# Substitutions in a minibinder against a Burkholderiaceae UspA domain-containing protein

The target was a UspA domain-containing protein from Burkholderiaceae.

Target sequence: MTTLSHMLLLYDGTAESQAALSRCKQLSLALKAHVDVVSVVDPDSANANCAGMLSELAYAYLEELGRRTLSTAVDELIQHGVTAHGYLSVGCKADAIFRHAVSSPPDIVVIGHRLQRGLARWWRERPVHVDLADRLRGSTIVTVTLPDA

Starting minibinder: DDNYEVIHIHNNRNGKSAELEFDRSDDDDDDDRLRRVAVYDADGRLIAREKSSSASSPPEDLARLAELLLERSQ

All structures and changes in binding described here were computed predictions, and none was measured in the lab.

## Design 1: E5Q

E5Q ranked about level with the starting design, which remained the template, the best design so far. Glu5, in the binder's first strand, had formed a salt bridge with target Arg23 and lain against target Val144 and Leu146. Gln5 kept both nonpolar contacts and hydrogen-bonded to the arginine, suggesting that a neutral side chain of the same length could serve here.

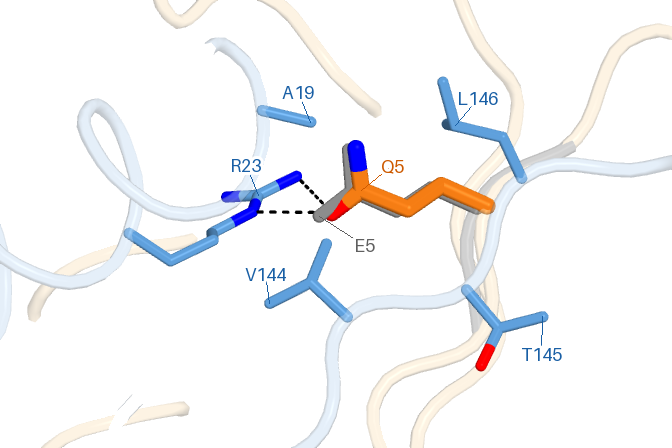
E5Q near target Arg23, Val144 and Leu146, with the old side chain in gray, the new one in orange and target residues in blue. Only one of the repeated predictions is pictured each time, with dashes for its possible hydrogen bonds; the text counts only contacts that most of the models share.

## Design 2: H10L+D32E+E67N

With H10L+D32E+E67N, predicted affinity was essentially unchanged, and the template stayed. Binder position 10 kept its backbone hydrogen bond to target Ile141, and Glu32 preserved the salt bridge that Asp32 had made from a binder loop to target Arg23. In the binder's helix, Asn67 only grazed target Leu31, where Glu67 had rested.

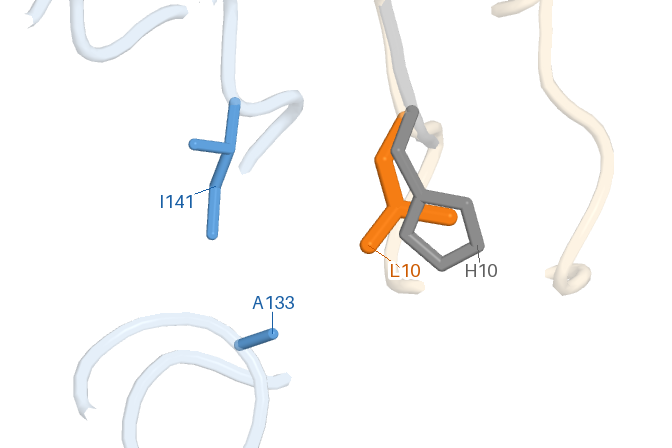
H10L beside target Ala133 and Ile141.

## Design 3: V6T

V6T made no appreciable difference to the modelled interaction and was not kept. In the binder's first strand, Val6 and Thr6 made the same backbone hydrogen bond to target Thr145. Both are β-branched and suit a strand, which probably made the exchange easy.

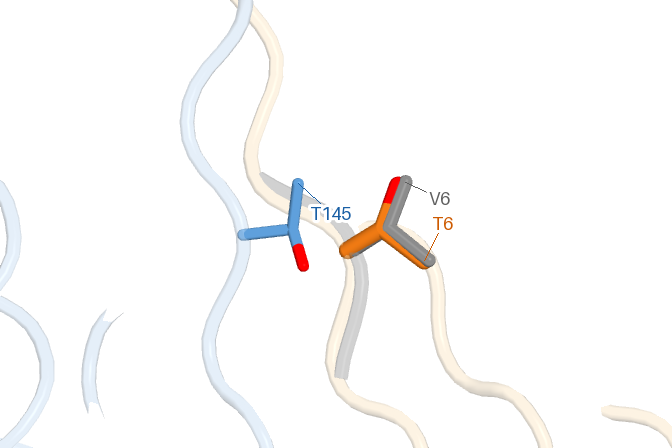
V6T beside target Thr145.

## Design 4: H10L+N12A+A48S

H10L+N12A+A48S was predicted to bind far more tightly and became the template. In the loop after the binder's first strand, Asn12 had lain against target Leu136 and Arg137 and hydrogen-bonded to the backbones of Leu136 and Ser139. The smaller Ala12 sat against target Gly138 and Ser139, with a backbone hydrogen bond to Thr140. Binder Leu10 still paired with target Ile141, while position 48, in the fourth strand, had no lasting target contact before or after.

The binder's helix also made new contacts: Leu65 and Leu69 reached target Leu27, and Leu62 moved from target Arg23 to Gln26. Binder Ile9 left target Val142, and binder Pro59 left target Gln26. A smaller residue at position 12 may have let the helix settle against the target's leucine, although no substitution was tested alone.

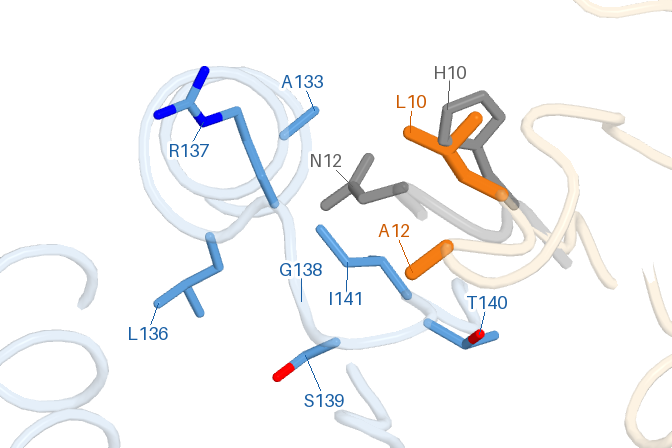
N12A and H10L beside target Ala133 and the stretch from Leu136 to Ile141.

## Design 5: E5D+L62F+L69K

The modelled interaction became much weaker with E5D+L62F+L69K, and the template was retained. The binder's shorter Asp5 held the salt bridge to target Arg23 but lost Val144 and Leu146. Binder Phe62 met target Arg23, Leu27 and Val142 instead of Gln26, and Lys69 gave up the contacts Leu69 had made with target Leu27 and Ile108. The binder shifted, and its Leu65 and Leu70 lost contacts too. A charge facing a nonpolar patch was a plausible cause, but the substitutions could not be separated.

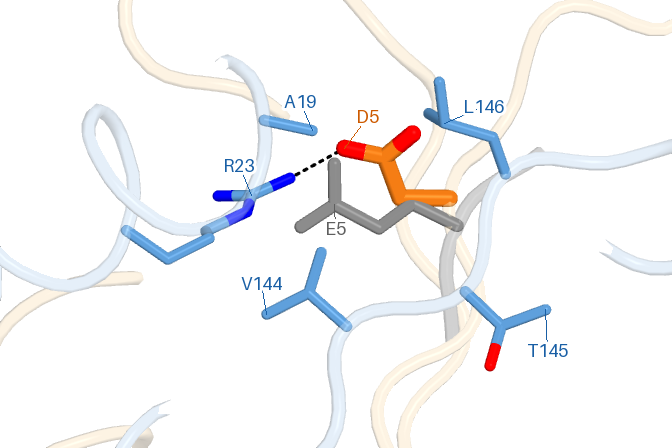
E5D near target Arg23, Val144 and Leu146.

## Design 6: L10D+D29Y+L69F

L10D+D29Y+L69F ranked far worse and was dropped. Binder Asp10 kept the backbone bond to target Ile141 but put a charge beside that nonpolar residue. In a binder loop, Tyr29 replaced Asp29's hydrogen bond to target Ser22 with packing against Ala19 and Ser22. Binder Phe69 lost target Leu27 and Ile108 and only brushed Thr140, while binder Leu65 also left Leu27. Any of these changes could have contributed.

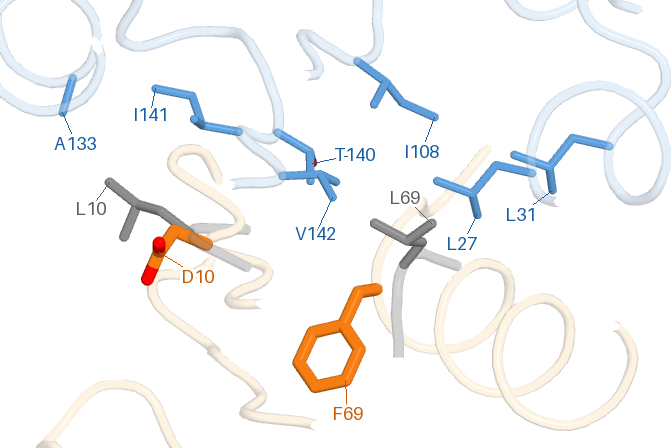
L10D and L69F among target Leu27, Ile108, Thr140 and Ile141.

## Design 7: E5K+I7L+L70F

By the model, E5K+I7L+L70F was far less likely to bind, so the template stood. In the template, binder Glu5 and Ile7 both contacted target Arg23, and binder Leu70 lay against target Leu4 and Leu31. The variant could not be placed reliably on the target, leaving its contacts unknown. Repulsion between Lys5 and the target arginine was one possible cause.

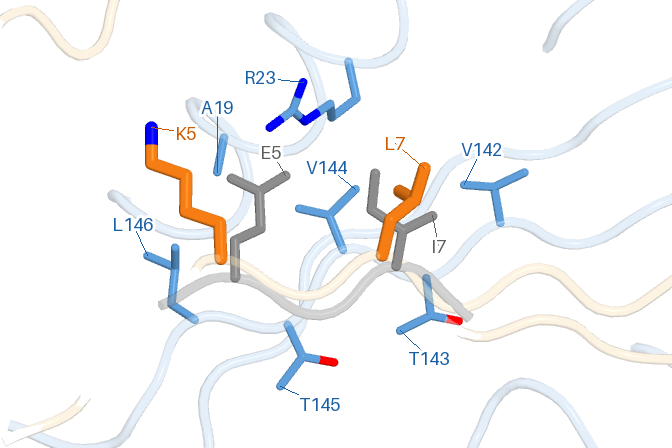
I7L and E5K near target Arg23, Val142, Val144 and Leu146.

## Design 8: F22L

Predicted affinity fell sharply with F22L, which was not kept. Phe22, in the binder's second strand, had rested against target Arg23, whereas Leu22 hardly reached it. The binder shifted, its Leu65 and Leu69 leaving target Leu27 and its Leu62 leaving Gln26. A flat ring can lie along an arginine side chain, and leucine perhaps could not reproduce that fit.

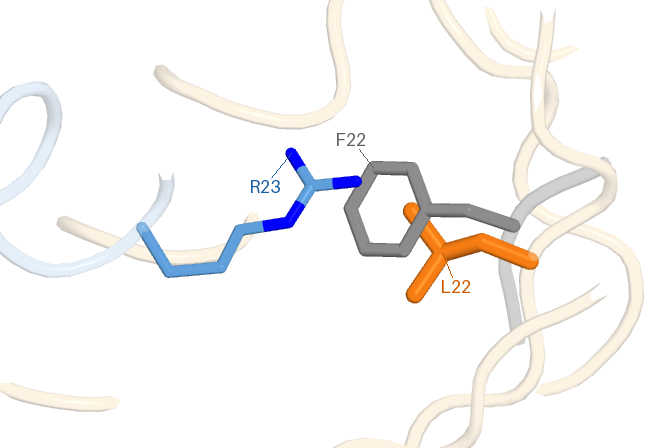
F22L beside target Arg23.

## Design 9: F22W

F22W was predicted to bind much more weakly, leaving the template in place. The binder's Trp22 made only glancing contact with target Arg23, while binder Leu69 lost target Ile108 and binder Leu70 lost target Leu4. Being aromatic was apparently not enough, and the size and shape of phenylalanine seemed to matter.

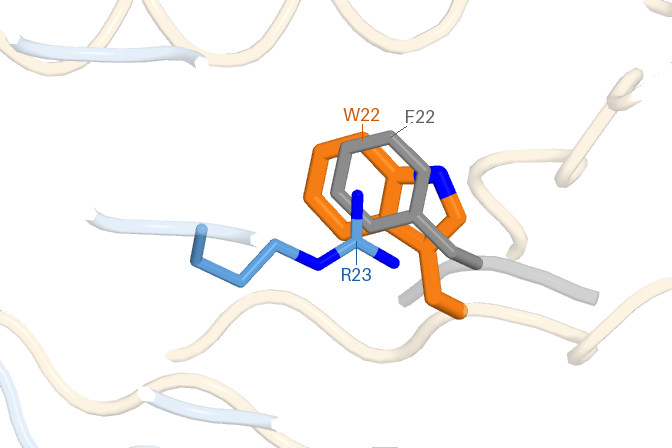
F22W beside target Arg23.

## Design 10: A12Q

A12Q ranked far below the template and was set aside. Where binder Ala12 had contacted target Gly138, Ser139 and Thr140, Gln12 reached Ala133, Arg137, Ser139 and Ile141 and hydrogen-bonded to the backbones of Leu136 and Ser139. However, the binder shifted, and its helix lost the Leu62 contact with target Gln26 and the Leu65 and Leu69 contacts with target Leu27. The longer side chain seemed to gain local contacts at the helix's expense.

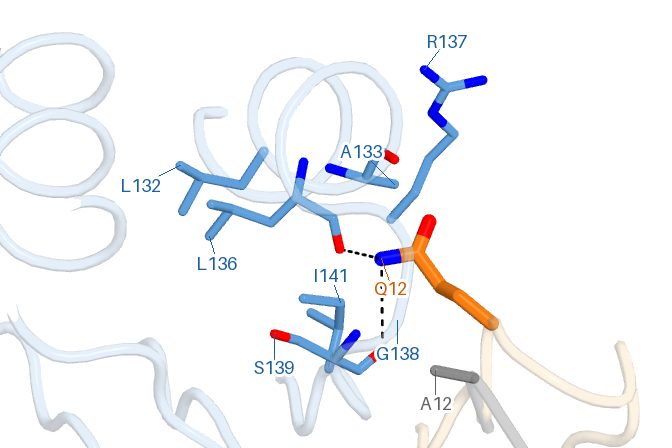
A12Q among target Ala133, Leu136, Arg137, Ser139 and Ile141.

## Design 11: L70M

L70M greatly weakened the modelled interaction and was not carried forward. Near the end of the binder's helix, Leu70 had contacted target Leu4 and Leu31, but Met70 lay against Ile108 and Thr140 instead. The binder moved, and its Leu65 and Leu69 came off target Leu27. Methionine is also hydrophobic, so leucine's branched shape may have helped hold the helix in position.

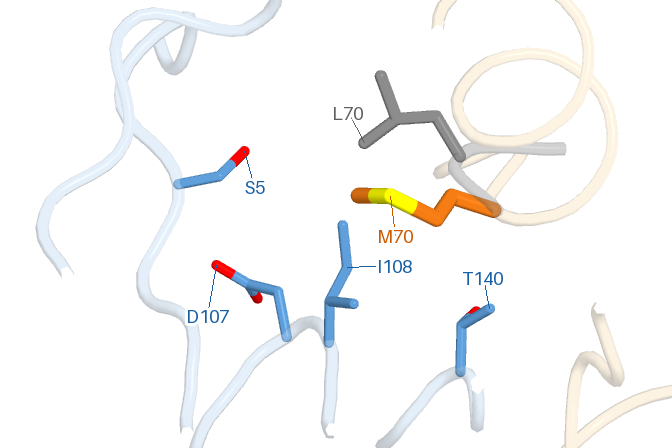
L70M near target Ile108 and Thr140, with the old binder laid onto the new pose.

## Design 12: Y4N

With Y4N, predicted affinity decreased steeply, and the template was unchanged. Tyr4, early in the binder's first strand, had lain against target Pro147, while Asn4 only skimmed Thr145 and Pro147. Aromatic rings pack well against proline, and the small amide probably offered too little surface. Binder Leu65 and Leu69 also lost target Leu27.

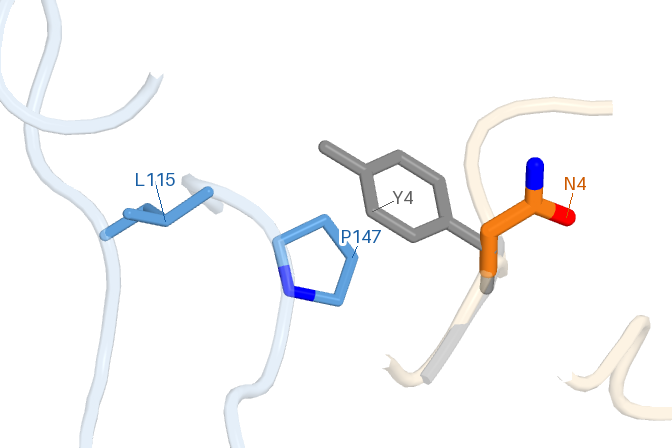
Y4N near target Leu115 and Pro147.

## Design 13: F22E

F22E was far less likely to bind, by the model, and was discarded. Binder Glu22 replaced the ring's contact with a salt bridge to target Arg23, but the binder shifted, its Leu65 and Leu69 losing target Leu27 and its Leu69 losing Ile108. Together with the leucine and tryptophan results, this suggested that position 22 depended on phenylalanine's particular fit, which a complementary charge could not replace.

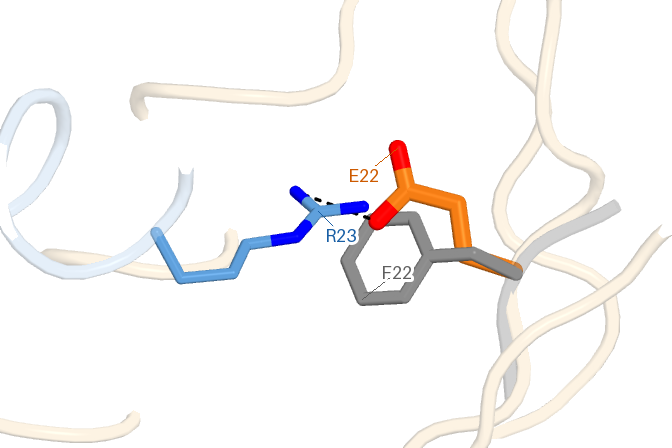
F22E beside target Arg23.

## Design 14: Y40F

Y40F was predicted to bind more tightly and became the new template. Position 40, in the binder's third strand, made no lasting target contact with or without the hydroxyl. Elsewhere, binder Leu69 gained a contact with target Thr140. The effect may have been indirect, through the binder's own packing, but the contacts did not establish a cause.

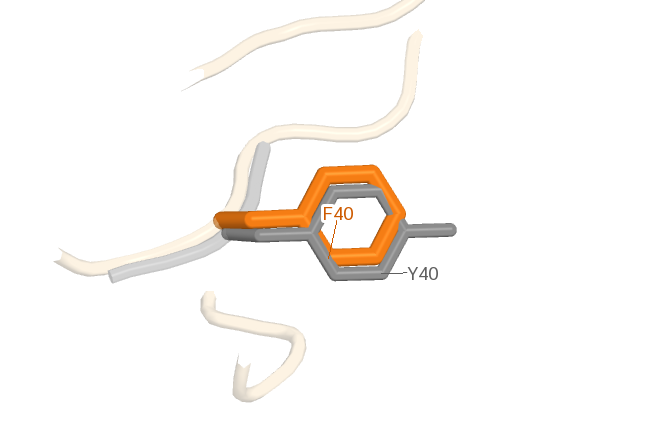
Y40F, with no target residue close enough to be drawn.

## Design 15: V6T+L10H+A12L

V6T+L10H+A12L ranked far worse than the new template and was not adopted. Binder Thr6 and His10 kept their backbone bonds to target Thr145 and Ile141. In this template, binder Ala12 lay against target Ala133 and Arg137 and paired with the Ser139 backbone. Leu12 kept these contacts and added packing against Leu136, Ser139 and Ile141, yet the binder shifted and its Leu65 and Leu69 left target Leu27. The resemblance to A12Q pointed to bulk at position 12, without excluding the other substitutions.

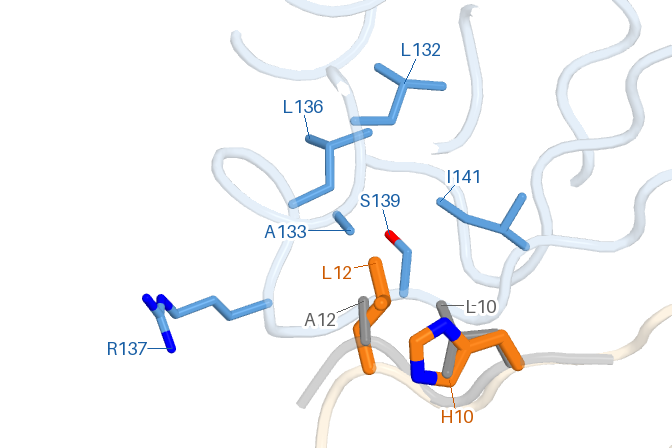
A12L and L10H among target Ala133, Leu136, Arg137, Ser139 and Ile141.

## Design 16: A12H+R13V+D30E

The modelled interaction was much weaker with A12H+R13V+D30E, so the template held. Binder His12 touched target Ala133, Leu136 and Arg137 but lost the backbone bond to Ser139. Next to it, Val13 lost Arg13's backbone bond to target Arg137 and only grazed Gly138. Binder Glu30 did not keep Asp30's hydrogen bond to target Gln26. The binder shifted and shed helix contacts with target Leu4, Leu27 and Ile108, though no single substitution could be blamed.

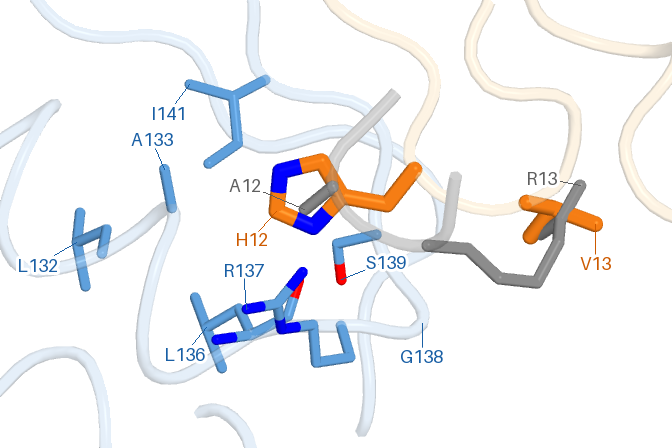
A12H and R13V near target Ala133, Leu136, Arg137, Gly138 and Ser139.

## Design 17: L10V

Predicted affinity decreased with L10V, and the template was kept. Binder Val10 retained the backbone bond to target Ile141 and added a contact with Ala133. However, binder Ala12 and Arg13 lost their backbone bonds to target Ser139 and Arg137, and Ala12 bonded to Thr140 instead. Branching close to the backbone may have disturbed the adjoining loop.

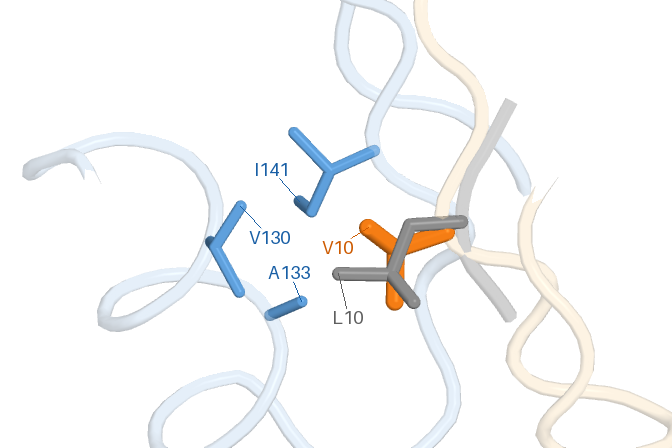
L10V near target Val130, Ala133 and Ile141.

## The final design

Design 14 was the best overall. It carried H10L+N12A+Y40F+A48S, had a confidently predicted interface and ranked far better than the starting design.

Final minibinder: DDNYEVIHILNARNGKSAELEFDRSDDDDDDDRLRRVAVFDADGRLISREKSSSASSPPEDLARLAELLLERSQ

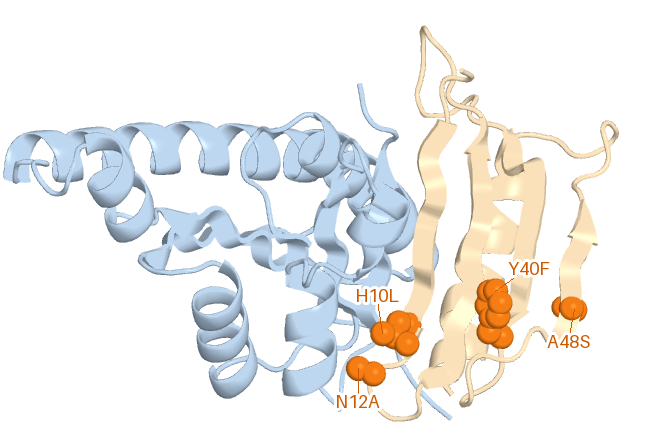
The whole final complex, with the target in pale blue, the binder in pale orange and the side chains that differ from the start as orange spheres.

## What the predictions favored for this target

The predictions favored a binder strand paired with the target's, through backbone hydrogen bonds from binder positions 6, 8 and 10 to target Thr145, Thr143 and Ile141, continued by positions 12 and 13 to Ser139 and Arg137. Position 6 accepted valine or threonine in the starting design, and leucine was preferred to valine at 10. A small alanine suited position 12, where larger residues ranked much worse even when they added contacts. At the strand's other end, binder Tyr4 was favored over asparagine against target Pro147.

Around target Arg23, the favored arrangement combined packing by binder Ile7 and Phe22 with salt bridges from Glu5 and Asp32. Glutamine at 5 was tolerated in the starting design, but leucine, tryptophan and glutamate were all disfavored at 22. Nearby, binder Asp29 and Asp30 hydrogen-bonded to target Ser22 and Gln26.

On the binder's helix, the predictions favored leucines at 62, 65, 69 and 70, covering target Gln26, Leu27, Ile108, Leu4 and Leu31. Even methionine at 70 was costly, and charged or aromatic replacements of these leucines appeared only in poorly ranked combinations. Away from the interface, phenylalanine was preferred to tyrosine at binder position 40. The main thing to avoid was a local gain that pulled the helix off the target's nonpolar patch, since most of the large predicted losses came with binder Leu65 or Leu69 leaving target Leu27.